# Editing a helical minibinder against Corynebacterium gluconokinase

The target is gluconokinase from Corynebacterium: MVPVHIVLMGVSGSGKSQLAAELQSRTGFTGATAEELQPAEVRAKMAGGGFVSPDDRLPWAYAIRDWLTDQARQGHSTVVVSLGLGRRARDIFRQAEGFVFFVHVHGTEDVIVERIRQREGVAPDDAMREVLRQQYAELERLRADEPGVRLDASRPPEVLADAALASLTVAERAWEVDSESV

The starting design is a 92-residue minibinder: GVTLEDLRRLLREYIRRMEAITDEEDREYFKKMREVLEAYAEIAFRAFRDYADDEKKRQDIYDLFREFLDDFLRNYRRALRRRRRARERRRQ

Backbone model:
């Protein structure tokens, strides 16, 4: 069996962590967050008070790709929680060994703000709203040539997990069929 | 509320739409992709039955199923166009 990498994408507050936990529980896949996989250079920059620029995104994406490949070489499938993920970063992830499958947990700003309010008891402050705005700006819709599924953040995590796993199974099989035809 | 038969009817409709756009040269490809879609449907049917006591989740499964079928058909149509173009290039 080819190792699988489920990469969750979406803005903070979308429920990605809850979905990741549900997926890990059902599959036993190794979990990680994009933050845990930061390159040393990005980590040092943030520790020094700097902020992450768009130019830091590519080295970060390469670090995640390398980690995915390392896991695949050990025979491990994974669930990775990411943030606002653009096409360029997704292309880098797909260079990894294994089958990379994207799950976009999508919510409008109104939905996300309400989820945060329910969880925290108070609406997001200005700092959090700025973080969300930046994440939305970096997020790019999944394309038809990318293995993945877009799921509505407002649905329960167990329903989202059902849909994600079913979609993953189909994506693997369809990819195999299309590869035979080439 | 939505029923399991509603999901089955929807599956049959989308399989008919796949078949309708498939020419003779792609019949084997159609059969393989139909089996993939049927495997997805079985997973959705099982999830639907697991939520027997939750009408909201049953509706969620139905909506997600329809969304998947729309995407699958769109990608299938695109694949057929690629296969047709490839055959035309070989004839030239």
């Amino acid at each position: 069996m080819v190792p699988v990498h489920i990469v969750l994408m979406g803005v903070s507050g979308s429920g990605k962590s809850q979905l990741a936990a549900e997926l890990q529980s059902r599959t036993g896949f190794t979990g990680a967050t994009a933050e845990e996989l930061q390159p040393a250079e990005v980590r040092a920059k943030m520790a020094g008070g700097g902020f992450v620029s768009p130019d830091d995104r590519l080295p970060w994406a390469y670090a995640i790709r390398d980690w995915l490949t390392d896991q695949a070489r050990q025979g491990h499938s994974t669930v990775v929680v990411s943030l606002g993920l653009g096409r360029r970063a997704r292309d880098i992830f797909r260079q990894a060994e294994g089958f990379v499958f994207f799950v976009h947990v999508h919510g409008t700003e109104d939905v996300i703000v309400e989820r945060i309010r329910q969880r925290e008891g108070v609406a997001p402050d200005d700092a959090m709203r700025e973080v969300l705005r930046q994440q939305y700006a970096e997020l790019e819709r999944l394309r038809a040539d990318e293995p993945g599924v877009r799921l509505d953040a407002s649905r329960p995590p167990e329903v989202l997990a059902d849909a994600a796993l079913a979609s993953l199974t189909v994506a693997e099989r369809a990819w195999e069929v299309d590869s035979e035809s080439v | 509320g939505v029923t399991l038969e509603d999901l089955r009817r929807l599956l049959r409709e989308y399989i008919r739409r796949m078949e309708a756009i498939t020419d003779e040269e792609d019949r084997e490809y159609f059969k393989k992709m139909r089996e993939v879609l049927e495997a997805y449907a079985e997973i959705a049917f099982r999830a639907f039955r697991d939520y027997a006591d939750d009408e909201k989740k049953r509706q969620d499964i139905y909506d997600l199923f329809r969304e998947f079928l729309d995407d699958f058909l769109r990608n299938y149509r695109r694949a057929l166009r690629r296969r047709r173009r490839a055959r035309e290039r070989r004839r030239q």

The site follows a helix near the target's C-terminus. At one end, target Glu158, Val159 and Asp162 adjoin a loop carrying Arg155 and Pro156. The middle is largely nonpolar, around Ala166 and Val170, and the far end offers Val177, Asp178 and Glu180. The binder lays its second and third helices along this surface.

All structures and outcomes here are computed rather than measured, with each effect judged by comparing predicted interfaces.

## Leu64Arg, Glu67Ser and Phe68Met

All three edits lie on binder helix 3. Leu64 rests against target Arg155, Glu67 grazes it, and Phe68 covers target Ser167 and Val170. With these edits, the binder is predicted to bind far less tightly. No reliable pose emerges. An arginine beside Arg155 may be repelled, and losing the aromatic ring may cost packing, but the effects cannot be separated. The starting design remains the current lead.

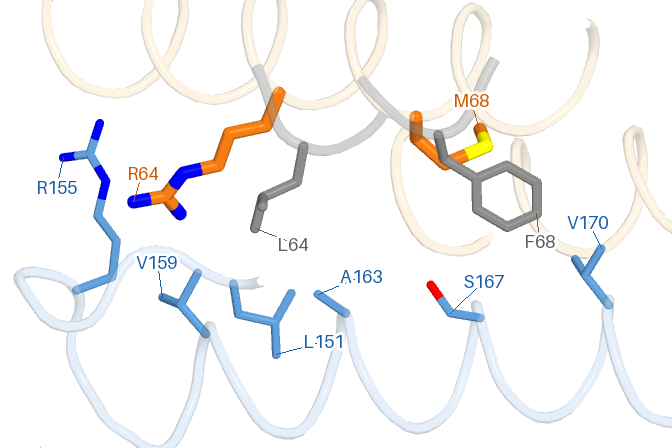
Leu64Arg and Phe68Met near target Arg155, Ser167 and Val170, with old side chains gray, new ones orange and target residues blue. Dashes in these pictures mark polar contacts in a single prediction; the description keeps to bonds found in a majority of the models.

## Ala44Phe

Ala44, on binder helix 2, has no consistent contact with the target. Put simply, Ala44Phe makes the modelled binder stick much less tightly, and it is dropped. The binder's placement becomes uncertain, so contacts offer no explanation, though the ring may simply lack room.

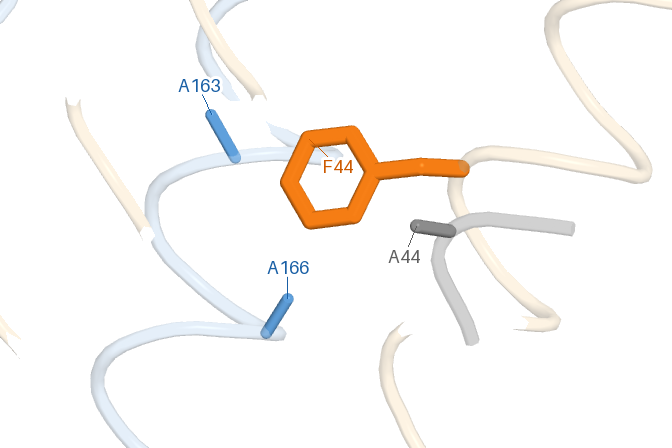
Ala44Phe with target Ala163 and Ala166.

## Tyr51Val

Tyr51, on binder helix 2, lies against target Glu158 and Val159 and hydrogen-bonds to Asp162. Grafting Tyr51Val onto the current lead greatly loosens its predicted grip, so the tyrosine stays. The variant docks unconvincingly, plausibly because valine has neither the ring's reach nor its hydroxyl.

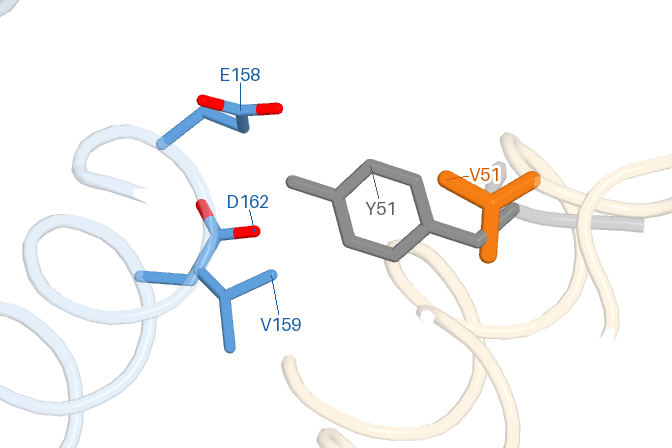
Tyr51Val beside target Glu158, Val159 and Asp162.

## Val36Ile, Asp50Lys and Asp63Glu

On binder helix 2, Val36 contacts target Val170 and Arg173, while Asp50 has no regular partner. Asp63, on helix 3, just brushes target Arg155. The predicted outcome of these edits is a more stable complex, and this variant becomes the current lead.

Ile36 keeps the same partners with a little more nonpolar surface. Lys50 forms a salt bridge with target Asp162, despite lying near the like-charged target Arg26, and Glu63 forms one with Arg155. Any of these could contribute.

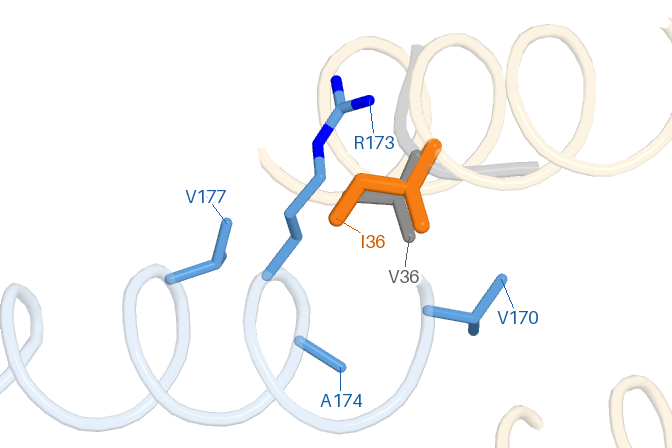
Val36Ile among target Val170, Arg173, Ala174 and Val177.

## Lys32Leu

Lys32, on binder helix 2, leans on target Val177 and forms a salt bridge with Glu180. Following Lys32Leu, the binder is expected to bind much more weakly, and the edit is discarded. There is no trustworthy pose to inspect. Leucine cannot pair with a carboxylate, which may account for the loss.

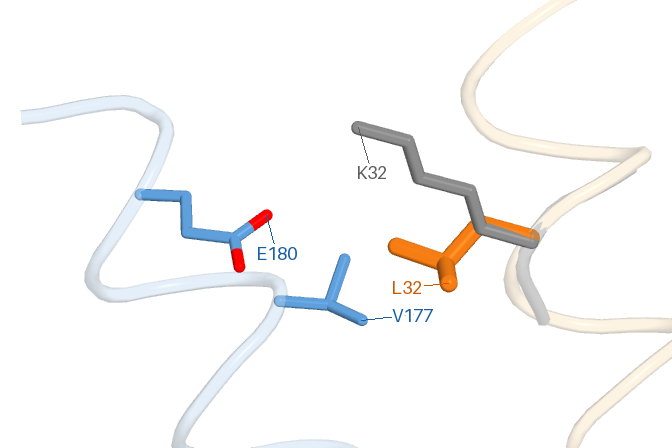
Lys32Leu, laid onto the earlier design's pose, near target Val177 and Glu180.

## Ala44Phe alongside Ile36, Lys50 and Glu63

Ala44Phe now enters the updated lead, where binder Ala44 still makes no steady contact. With this edit, the binder appears in the prediction to bind far less tightly, so alanine stays. Again it finds no settled position. The same result in both backgrounds suggests that this spot cannot accommodate a bulky ring.

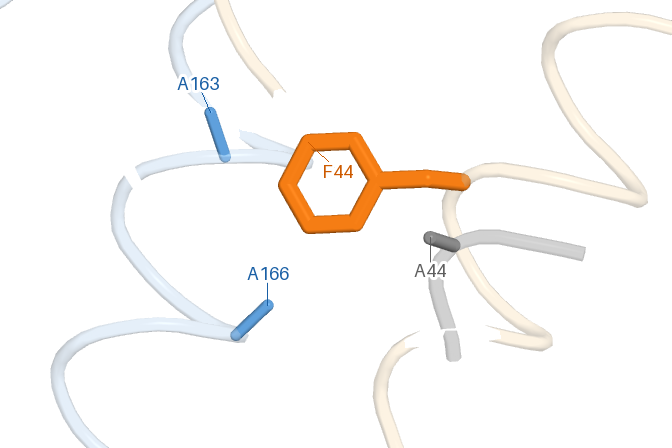
Ala44Phe shown with target Ala163 and Ala166.

## Glu63Asp

This edit restores the original residue where binder Glu63 pairs with target Arg155. Put simply, the modelled binder sticks about as well as before, and the current lead keeps Glu63. In this background aspartate makes the salt bridge too, so either acid seems adequate. The earlier gain therefore probably owes more to Ile36, Lys50 or both.

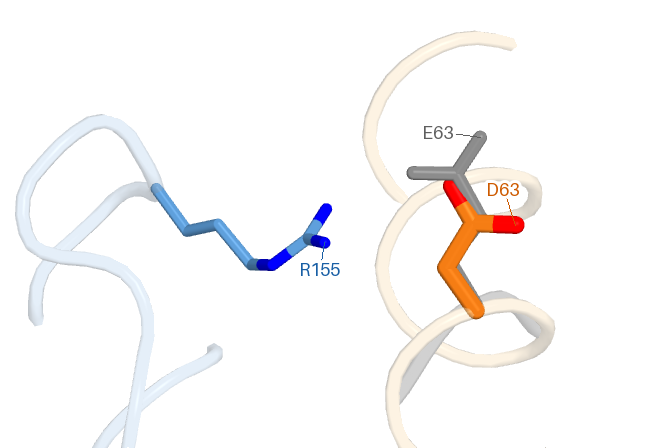
Glu63Asp beside target Arg155.

## Lys57Asn

Lys57, on binder helix 3, runs across target Pro156, Glu158 and Val159, forming a salt bridge with Glu158. Grafting Lys57Asn onto the current lead sharply loosens its computed grip, and the edit is not kept.

Asn57 makes no lasting contact. Binder Met33 picks up target Ala174, but binder Ala47 leaves target Asp162 and the bridge from Glu63 to target Arg155 disappears. Asparagine is probably too short to replace lysine's packing, and it carries no charge.

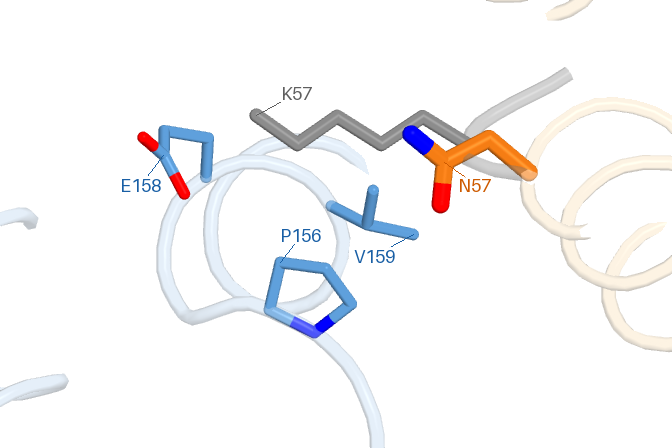
Lys57Asn near target Pro156, Glu158 and Val159.

## Lys32Phe, Tyr51His and Lys57Tyr

Each replaced residue combines packing with a polar bond to a target acid: Lys32 to Glu180, Tyr51 to Asp162 and Lys57 to Glu158. Following these edits, predicted binding is much weaker, and the current lead stands. The complex has no dependable arrangement. Removing both salt bridges is a plausible cause, although no single edit can be blamed.

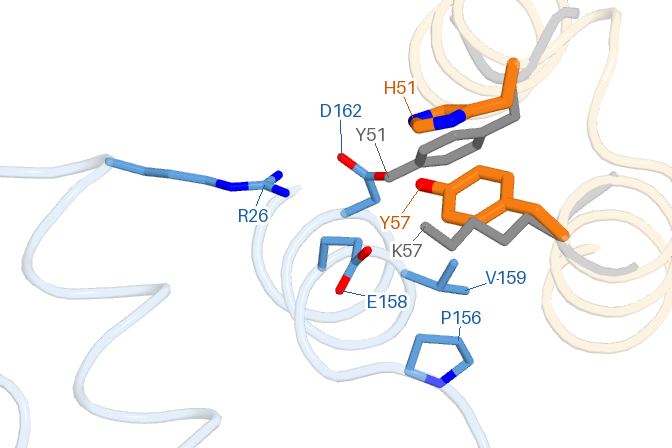
Lys57Tyr and Tyr51His, laid onto the earlier design's pose, near target Pro156, Glu158, Val159 and Asp162.

## Ala39Arg, Lys57Tyr and Ile61Asn

Ala39, on binder helix 2, skims target Arg173. On helix 3, Lys57 pairs with target Glu158, and Ile61 lightly touches target Val159 and Asp162. The computed outcome is a strongly destabilized complex, and none of the edits is retained. The binder cannot be placed with confidence. Repulsion from Arg173, the missing lysine and a polar replacement for isoleucine are all candidate causes.

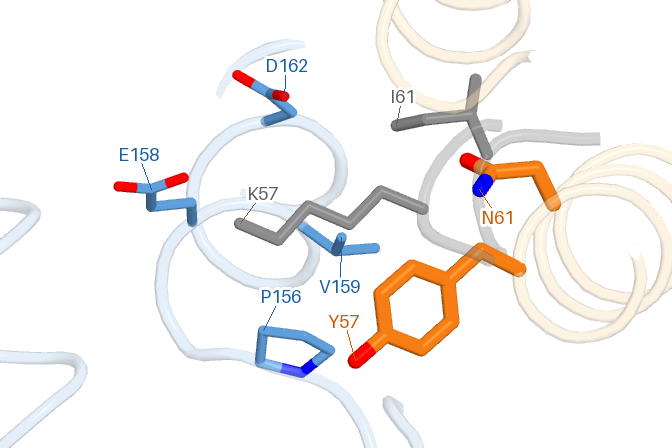
Lys57Tyr and Ile61Asn with target Pro156, Glu158, Val159 and Asp162.

## Lys57Glu

This edit reverses the charge where binder Lys57 meets target Pro156, Glu158 and Val159. With Lys57Glu, the binder is predicted to bind far less tightly, so lysine stays.

Glu57 only grazes Pro156 and Val159, and binder Ala47 and Lys50 both lose target Asp162. New contacts, from binder Met33 to target Ala174 and binder Arg82 to target Asp178, evidently do not compensate. Repulsion from Glu158 may contribute, but neutral asparagine also fares badly, which points to the loss of lysine's reach and positive charge.

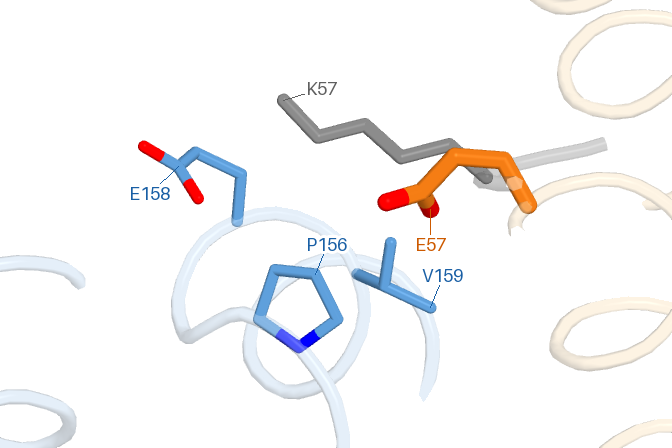
Lys57Glu near target Pro156, Glu158 and Val159.

## Lys32Arg, Lys50Met and Leu64Asn

Binder Lys32 and Lys50 pair with target Glu180 and Asp162 respectively, and Leu64 rests on target Arg155. Put simply, these edits make the modelled binder stick much less tightly, and the current lead is unchanged. No credible pose results. Arginine preserves the charge at position 32, whereas Met50 cannot form a salt bridge and Asn64 gives up nonpolar surface. Their separate costs are unknown.

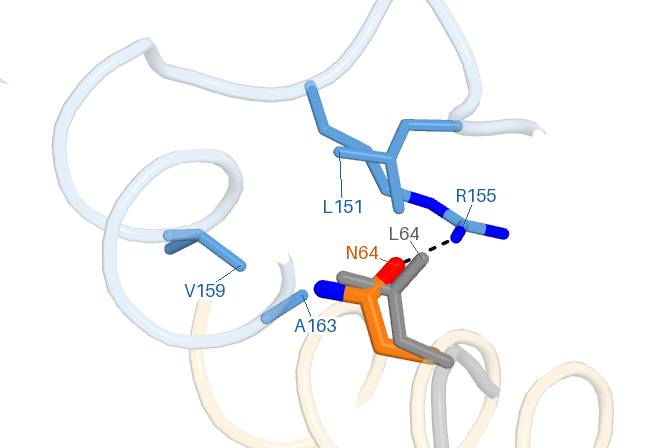
Leu64Asn among target Leu151, Arg155, Val159 and Ala163.

## Tyr40Gly

Tyr40, on binder helix 2, sits against target Ala166 and Val170 in the middle of the site. Grafting Tyr40Gly onto the current lead greatly improves its predicted grip, and this variant takes over as the current lead.

Gly40 itself hardly touches those residues. Elsewhere, binder Met33, Ile61 and Phe68 gain packing against target Ala174, Asp162 and Ala166 respectively, while binder Lys32 slips off target Val177. Glycine usually costs helix stability, but here the tyrosine may have been propping the surfaces apart, so that removing it lets other side chains settle in.

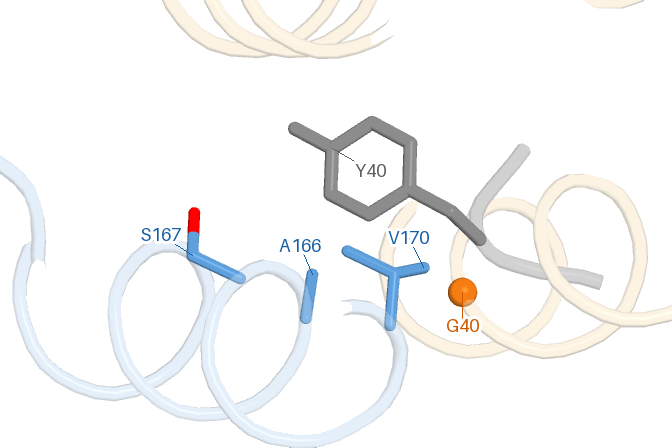
Tyr40Gly opposite target Ala166, Ser167 and Val170.

## Tyr29His, Ala47His and Glu63Thr

On binder helix 2, Tyr29 covers target Val177 and hydrogen-bonds to Asp178, and Ala47 meets target Asp162. On helix 3, Glu63 pairs with target Arg155. The predicted outcome is a much less stable complex, and the variant is set aside.

His29 scarcely reaches its partners, His47 still contacts Asp162, and Thr63 touches Arg155 without a salt bridge. Binder Lys32 and Met33 gain target Val177, but binder Tyr51, Ile61 and Leu64 lose packing on target Val159, Asp162 and Ala163. The larger His47 might lift that end of the interface, though the lost polar bonds could matter as much.

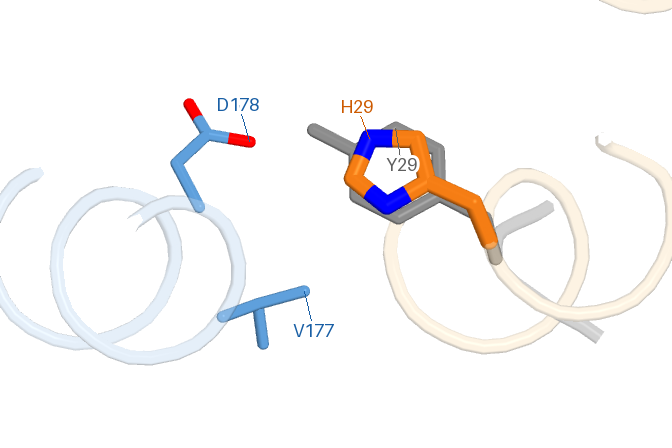
Tyr29His beside target Val177 and Asp178.

## Phe68Tyr

Phe68, on binder helix 3, now covers target Ala166, Ser167 and Val170, and this edit adds a hydroxyl to its ring. Following Phe68Tyr, the binder is expected to bind much more weakly, so phenylalanine stays. Tyr68 keeps only Val170. The hydroxyl probably lacks room or a hydrogen-bond partner and displaces the ring.

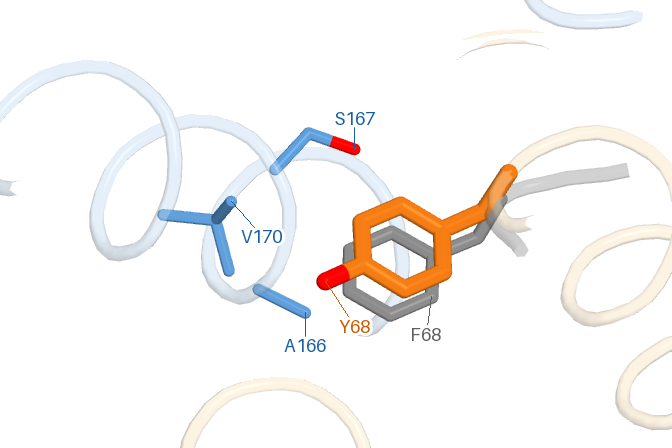
Phe68Tyr near target Ala166, Ser167 and Val170.

## What this target wants from a binder

The best design carries Val36Ile, Tyr40Gly, Asp50Lys and Asp63Glu. Its interface is confidently modelled, and it is predicted to bind far better than the starting design.

Its sequence is: GVTLEDLRRLLREYIRRMEAITDEEDREYFKKMREILEAGAEIAFRAFRKYADDEKKRQDIYELFREFLDDFLRNYRRALRRRRRARERRRQ

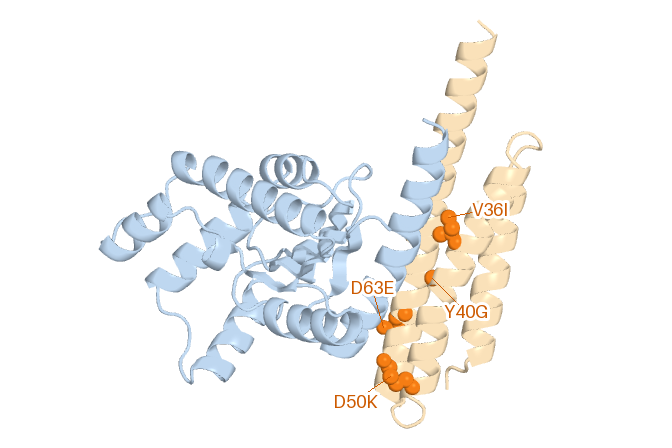
The whole final complex, with the target pale blue, the binder pale orange and side chains that differ from the start as orange spheres.

In the middle of the site, the predictions favor close nonpolar packing. Binder Ile36, Ile43, Phe68 and Phe72 cover the patch around target Ala166 and Val170, with glycine at position 40 and alanine at 44 apparently leaving room for that fit.

Around target Glu158 and Asp162, they favor long side chains with complementary tips: binder Lys57 and Tyr51, and possibly Lys50. Target Arg155 is met by binder Asp60, Leu64 and either acid at 63. At the far end, binder Tyr29 and Met33 supply contacts, and lysine is preferred to leucine at 32, although that comparison predates Gly40.

The predictions argue against bulky rings at binder positions 40 and 44, a hydroxyl on the ring at 68, valine at 51, and a shorter neutral or acidic residue at 57. Overall, they favor a snug, uncrowded nonpolar center flanked by matched charges and hydrogen bonds.